# Nanobody design against a Terrabacteria restriction endonuclease

The target was a restriction endonuclease from the Terrabacteria group, possibly a single domain of it.

Target sequence: MSGEEFEEFIAKIFCKMGYIANVTQYSHDFGVDIIAEKDGRKIGIQAKCYANPVSNSAIQEIVAGIKYYDCQKGLVITNNIFTKAAIELAQANSIQLWDRKKLEEKISETFS

Starting nanobody, numbered sequentially: EVQLVESGGGLVQAGGSLRLSCVASGITSLSPAMAWYRQPPGNERDWVATIFRDLTFYADSVKGRFTVSRDNAKNTLYLQMNSLEPEDTATYYCWDINRDIWGQGTLVTVSS

A model of the two together, with the target as the first chain:
Amino acid sequence: MSGEEFEEFIAKIFCKMGYIANVTQYSHDFGVDIIAEKDGRKIGIQAKCYANPVSNSAIQEIVAGIKYYDCQKGLVITNNIFTKAAIELAQANSIQLWDRKKLEEKISETFS
Amino acid sequence: EVQLVESGGGLVQAGGSLRLSCVASGITSLSPAMAWYRQPPGNERDWVATIFRDLTFYADSVKGRFTVSRDNAKNTLYLQMNSLEPEDTATYYCWDINRDIWGQGTLVTVSS
């Protein structure tokens, strides 16, 4: 599965949650793949479809990306898990994380 | 006109297995995103599983027992249900998420 296909799937989830969600024109550019907006607030989202755990480098990328896109929140989503270092860095930078289990919970809540 | 038709339901004893099929008619390919839901008697429709291309997601209640799969050549979505329990009794529906089309459902009854 390509990263672009995964990004579209995540954007569709956010649209069903009531967001206006758009994949950024230059995926992987500036560390944000999707911008989701609701009630004037923007979430910068990075969607990682990896065979391996997502490392702290993804967190470094989104911290920069939310500044560039003037987002109020940053979120990294994966079909896998996060490394311990990624979790620690996300906590230190107030970046929200959705691992596979969390994503499954959101699918359940969104499509019922 | 695209229609989804579920089949494979029936009466089965606890511990048994069933395989549900969902066939798309109207000569289209299955959407990348397809799902199974179930509605127990007298209850709301609950999420069971979602397949997005080769990625699969499952409700906690069915993990390890149910497997969603697809055969694109036959335009068919499958749900393999193993180790069935009475609480799995429900009408099972397939859903084409991208097209927002539901099947009419197939009844699964699991007796103790």
């Amino acid at each position: 599965m390509s990263g672009e296909e995964f990004e579209e799937f995540i954007a569709k989830i956010f649209c069903k949650m009531g967001y206006i969600a758009n994949v950024t024109q230059y995926s992987h550019d500036f560390g944000v793949d999707i911008i989701a907006e609701k009630d004037g607030r923007k979430i910068g989202i990075q969607a990682k479809c990896y065979a391996n755990p997502v490392s702290n480098s993804a967190i470094q990328e989104i911290v920069a990306g939310i500044k560039y896109y003037d987002c109020q929140k940053g979120l990294v989503i994966t079909n896998n898990i996060f490394t311990k270092a990624a979790i620690e860095l996300a906590q230190a930078n107030s970046i929200q994380l959705w691992d596979r289990k969390k994503l499954e919970e959101k699918i359940s809540e969104t499509f019922s | 006109e695209v229609q989804l038709v579920e089949s494979g339901g029936g009466l089965v004893q606890a511990g048994g297995s069933l395989r549900l099929s969902c066939v798309a008619s109207g000569i289209t390919s299955l959407s990348p995103a397809m799902a199974w839901y179930r509605q127990p008697p007298g209850n709301e429709r609950d999420w069971v599983a979602t397949i997005f291309r080769d990625l699969t997601f499952y409700a906690d209640s069915v993990k390890g027992r149910f497997t969603v799969s697809r055969d694109n050549a036959k335009n068919t979505l499958y749900l393999q249900m193993n180790s069935l329990e009475p609480e799995d009794t429900a009408t099972y529906y397939c859903w084409d998420i991208n097209r927002d089309i539901w099947g009419q459902g197939t009844l699964v009854t699991v007796s103790s």

All structures and binding effects described here were predicted by computer, not measured in a laboratory.

## Step 1: L55V

The binder's L55, in CDR2, lay against target M1, F6 and N79. Replacing it with valine gave a predicted loss, so the starting design remained the baseline. The variant could not be placed with confidence; the shorter side chain may have fallen short of this patch.

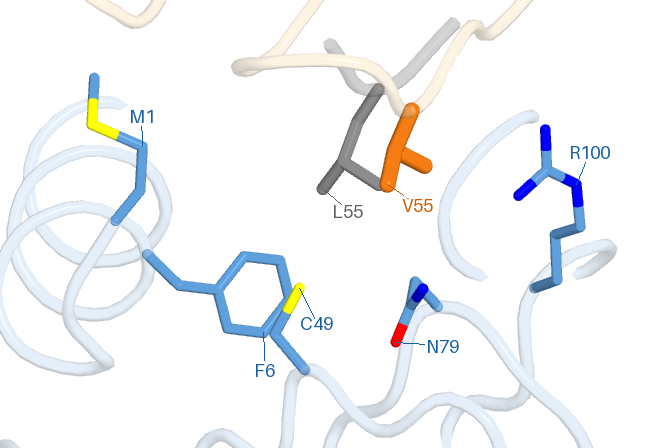
L55V near target M1, F6 and N79, with the old side chain gray, the new one orange and target residues blue. These views use one predicted model apiece and draw its polar contacts as dashes; the text goes by what most predictions agree on, which may be fewer bonds.

## Step 2: F52L

F52, also in the binder's CDR2, packed against target M1, E5, F6 and F9. With leucine there, computed binding went up sharply, and this became the baseline. L52 kept M1, F6 and F9 but left E5. A smaller, flexible hydrophobic side chain probably fitted these nonpolar neighbors better than a rigid ring.

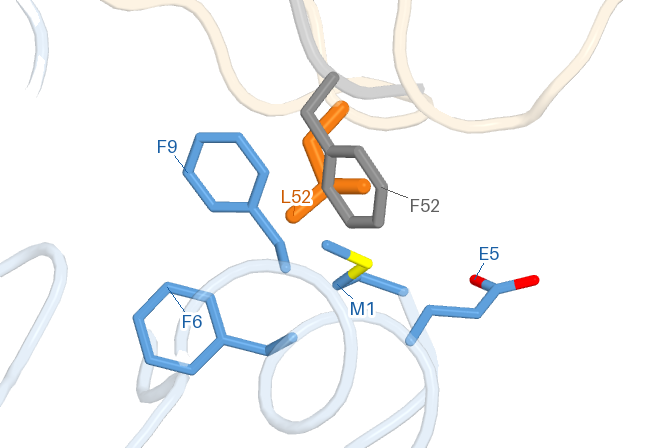
F52L beside target M1, E5, F6 and F9.

## Step 3: P32A and N98L

The binder's P32 (CDR1) rested on target E5, and its N98 (CDR3) grazed target K12. The pair of replacements brought a predicted loss and was dropped. A32 stayed on E5 and L98 met target E8. Despite added packing elsewhere, hydrogen bonds from binder Y37 to target F111 and binder Y58 to target E104 disappeared. This step alone could not separate the two replacements.

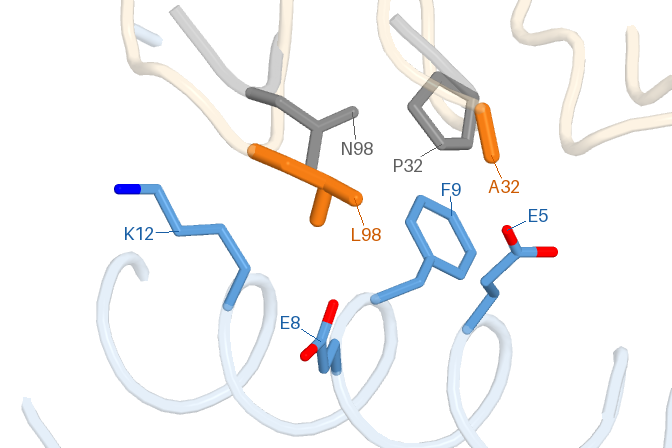
P32A and N98L with target E5, E8, F9 and K12.

## Step 4: F57H and Y58R

In the binder's CDR2, F57 touched target N79, R100, L103, E104 and I107, while the backbone of Y58 hydrogen-bonded to E104. Computed binding fell steeply, and the baseline stood. No reliable pose emerged. Histidine may have been too polar beside L103 and I107, though the arginine could also have been responsible.

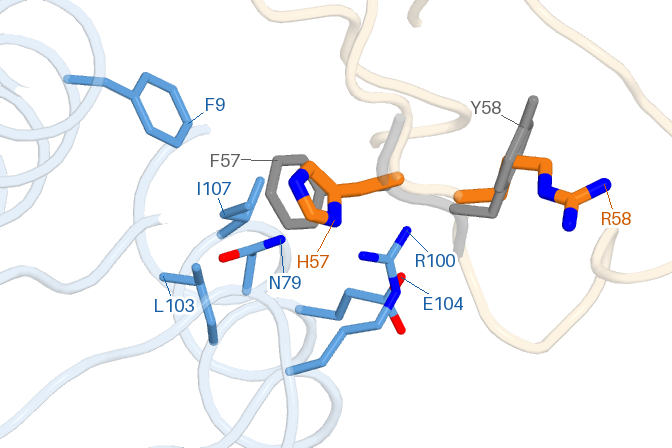
F57H and Y58R laid onto the earlier pose, near target R100, L103, E104 and I107.

## Step 5: N98L

The binder's N98, only lightly touching target K12, was replaced alone. The result was a predicted loss, and asparagine stayed. L98 leaned on target E8, while binder Y58 lost its hydrogen bond and binder I97 left K12. Leucine seemed poorly suited to these charged neighbors, and could account for the loss in step 3.

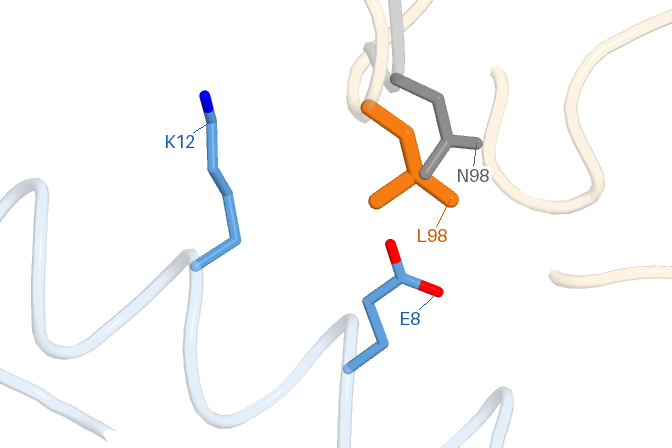
N98L beside target E8 and K12.

## Step 6: P32A

The binder's P32, which sat against target E5, became alanine. Computed binding was essentially unchanged, and the baseline was retained. A32 only brushed E5, suggesting that the proline's contact contributed little.

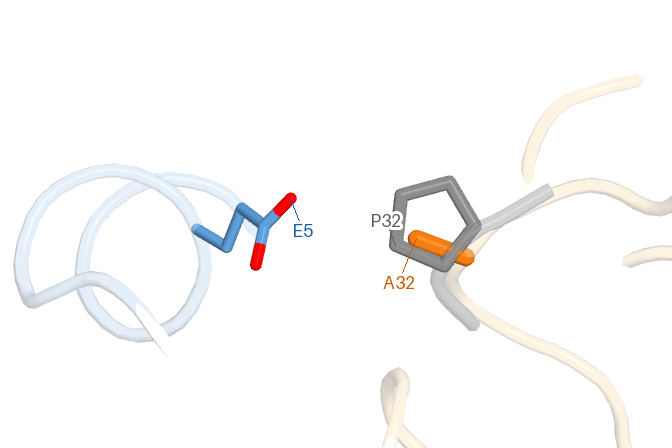
P32A next to target E5.

## Step 7: L52H and F57Y

Binder L52 contacted target M1, F6 and F9, and binder F57 covered the patch around target L103 and I107. A large predicted loss ruled the pair out. The binding position became uncertain. Both replacements brought polar groups to greasy surfaces, so either might have done the damage.

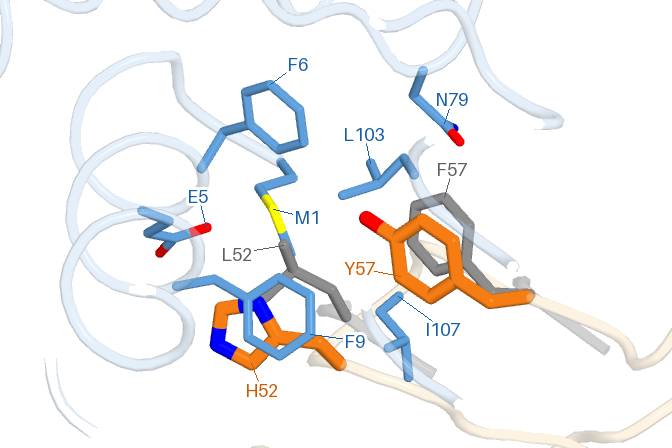
L52H and F57Y among target M1, F6, F9, L103 and I107.

## Step 8: L52F and R53L

Next to binder L52 and its hydrophobic patch, R53 touched target M1 and formed a salt bridge with target E5. Computed binding went far down, and neither replacement was kept. There was no dependable pose to inspect. Undoing step 2 may have been enough to explain this, leaving the effect of R53L unknown.

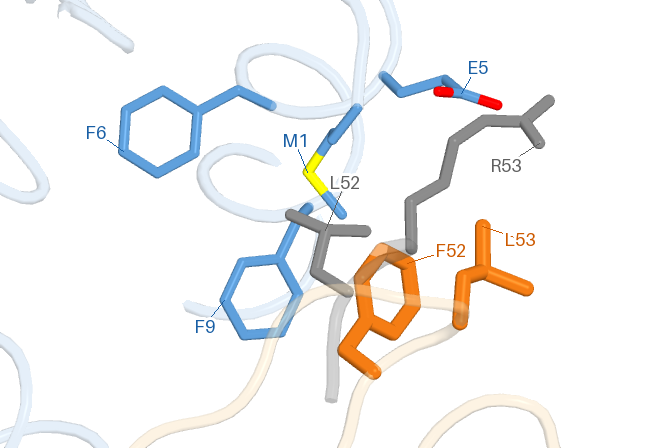
L52F and R53L with target M1, E5, F6 and F9.

## Step 9: F57Q

Glutamine took the place of binder F57, whose neighbors included target L103, E104 and I107. This produced a large predicted loss and was discarded. The complex could not be modelled reliably. A polar amide was probably a poor cover for the target's leucine and isoleucine.

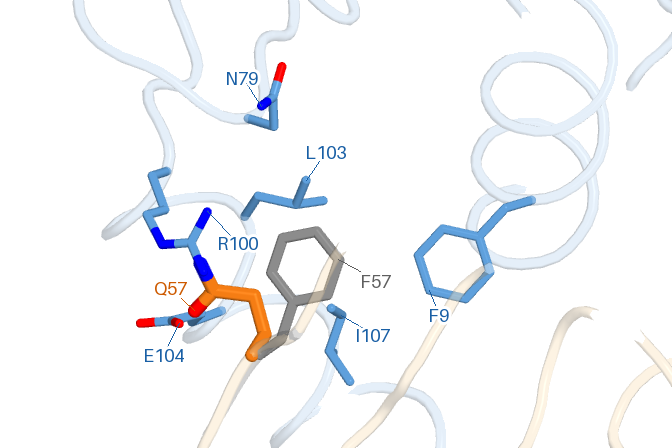
F57Q laid onto the earlier pose, near target L103, E104 and I107.

## Step 10: P32A and R53G

Binder P32 lay on target E5, while binder R53 paired with that glutamate and touched target M1. Together the replacements yielded a predicted gain and formed the new baseline.

The pose shifted. G53 barely reached M1 and the salt bridge was gone, but A32 packed on M1 and E5 and made a backbone hydrogen bond to E5. Binder A33 reached target F9, and binder W47 and T50 met target F111. Since P32A alone had been neutral, the gain probably required R53G. Removing the long arginine may have let the binder settle differently, while alanine offered a backbone NH that proline lacks.

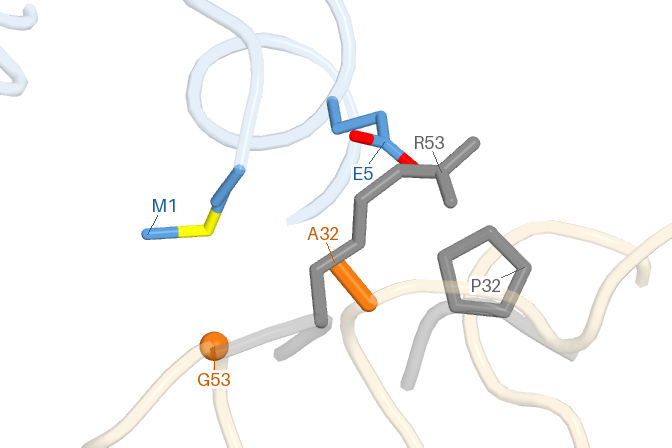
P32A and R53G beside target M1 and E5.

## Step 11: W95F

The binder's W95, in CDR3, spanned target K16 and F111. With phenylalanine, computed binding went down, so tryptophan was kept. F95 held F111 but not K16, and nearby packing rearranged. The larger ring was apparently needed to reach both.

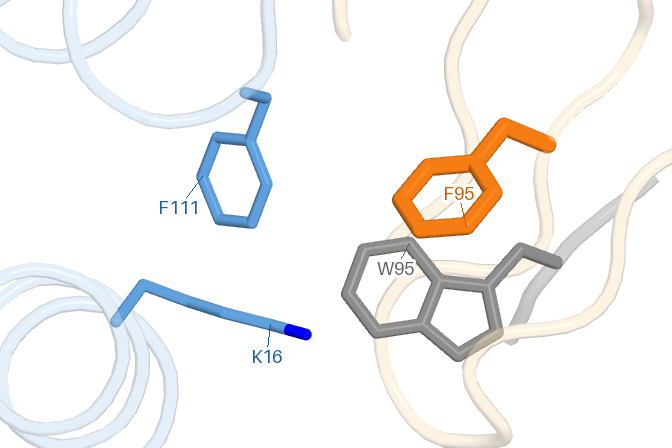
W95F with target K16 and F111.

## Step 12: I97N

I97, in the binder's CDR3, packed against target F9, K12 and F111. Asparagine gave a predicted loss and was not carried forward. N97 made a backbone hydrogen bond to K12 but left both phenylalanines, and the pose moved. That bond seemingly did not repay the lost hydrophobic packing.

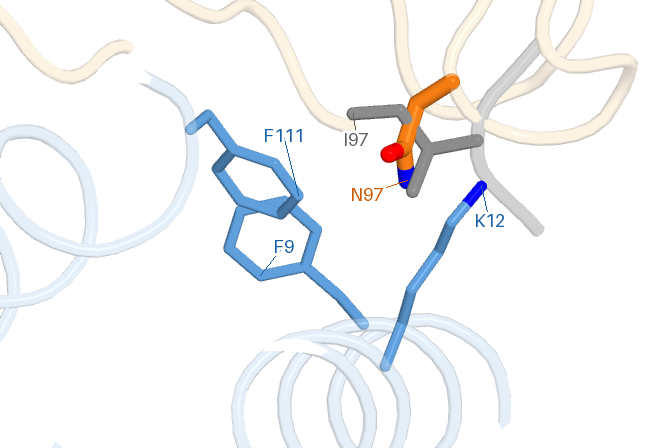
I97N near target F9, K12 and F111.

## Step 13: A33S and I97L

Binder A33 (CDR1) sat on target F9, which binder I97 also touched along with K12 and F111. Computed binding dropped sharply, leaving the baseline as it was. In a shifted pose, S33 scarcely touched F9, and L97 kept the phenylalanines but lost K12. Either the hydroxyl or the altered branching may have disturbed a close fit.

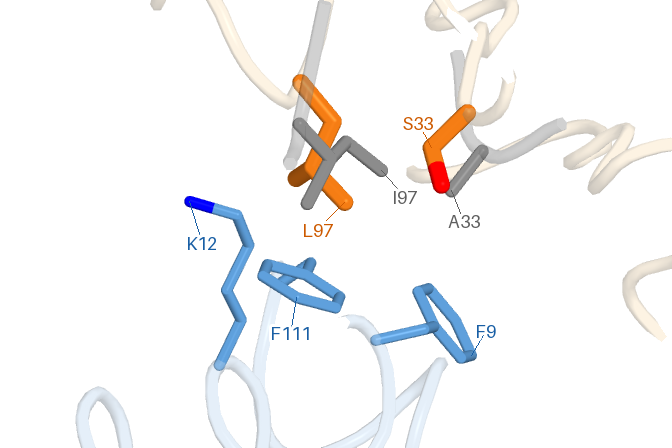
A33S and I97L with target F9, K12 and F111.

## Step 14: L52P

Proline replaced binder L52 against target M1, F6 and F9. The predicted loss was large, and leucine stayed. P52 no longer reached F6, binder I97 left F9, and binder N98 lost a hydrogen bond to the backbone of target E5. Proline probably underfilled the site and may have strained the loop.

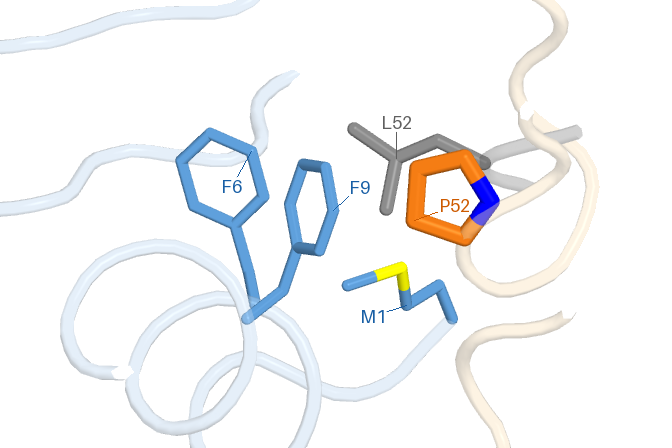
L52P beside target M1, F6 and F9.

## Step 15: L52Y

Tyrosine was tried for binder L52, in the same M1, F6 and F9 patch of the target. Computed binding went down heavily, and the baseline held. No trustworthy pose was found. As with phenylalanine, the ring was probably too bulky, and here it also carried a polar hydroxyl.

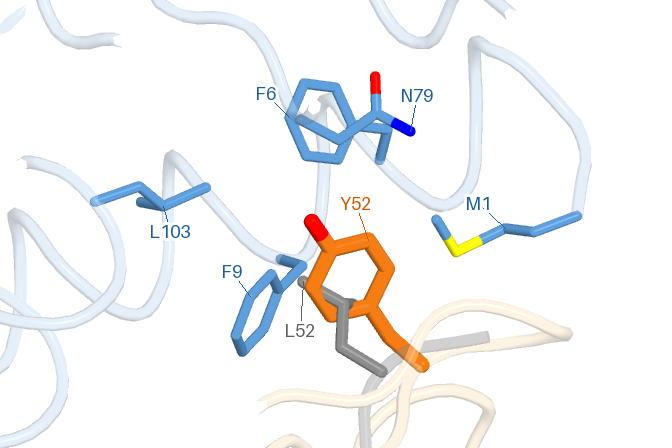
L52Y near target M1, F6 and F9.

## Step 16: F57V

By this point, binder F57 touched only target E104 and I107. Valine delivered a predicted gain and entered the baseline. V57 kept those contacts and added target S108. Binder T50 gained packing on target F9 and I107, and the backbone of binder D54 hydrogen-bonded to target R100, although binder Y37 lost its bond to F111. A compact side chain that remained nonpolar, unlike glutamine, probably let CDR2 sit closer.

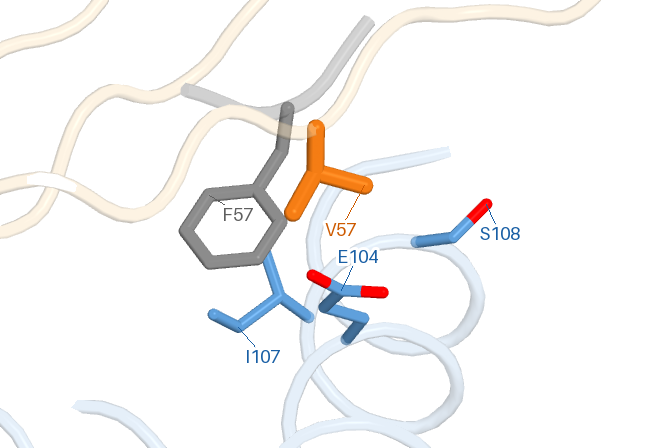
F57V with target E104, I107 and S108.

## The final design

The best design carried P32A, F52L, R53G and F57V. It showed a large predicted gain over the start and had a confidently modelled interface.

Final sequence: EVQLVESGGGLVQAGGSLRLSCVASGITSLSAAMAWYRQPPGNERDWVATILGDLTVYADSVKGRFTVSRDNAKNTLYLQMNSLEPEDTATYYCWDINRDIWGQGTLVTVSS

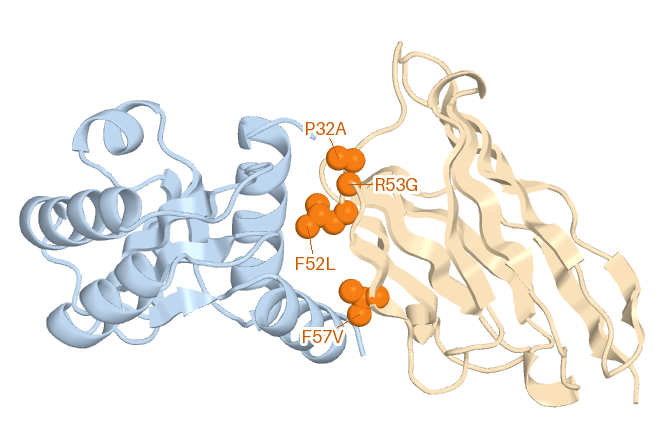
The final complex, with the target pale blue, the binder pale orange and side chains that differ from the start as orange spheres.

## What the target wants from a binder

The predictions favored closely fitted nonpolar side chains on the target's largely helical face. Leucine suited binder position 52, against target M1, F6 and F9, and valine suited 57, against E104, I107 and S108. Binder A33, W47, T50 and I97 covered target F9 or F111, and W95 reached from F111 to K16. At binder position 55, which ended up against target R100, L103 and E104, leucine had fared better than valine.

Polar contacts completed the modelled interface: binder D54 formed a salt bridge with target R100, and N98 hydrogen-bonded to the backbone of target E5 and F9. Small residues at binder positions 32 and 53 together were preferred to keeping the salt bridge with E5.

The predictions argued against aromatic rings or proline at binder position 52, polar amides at 57 or 97, a smaller ring at 95, and leucine at 98.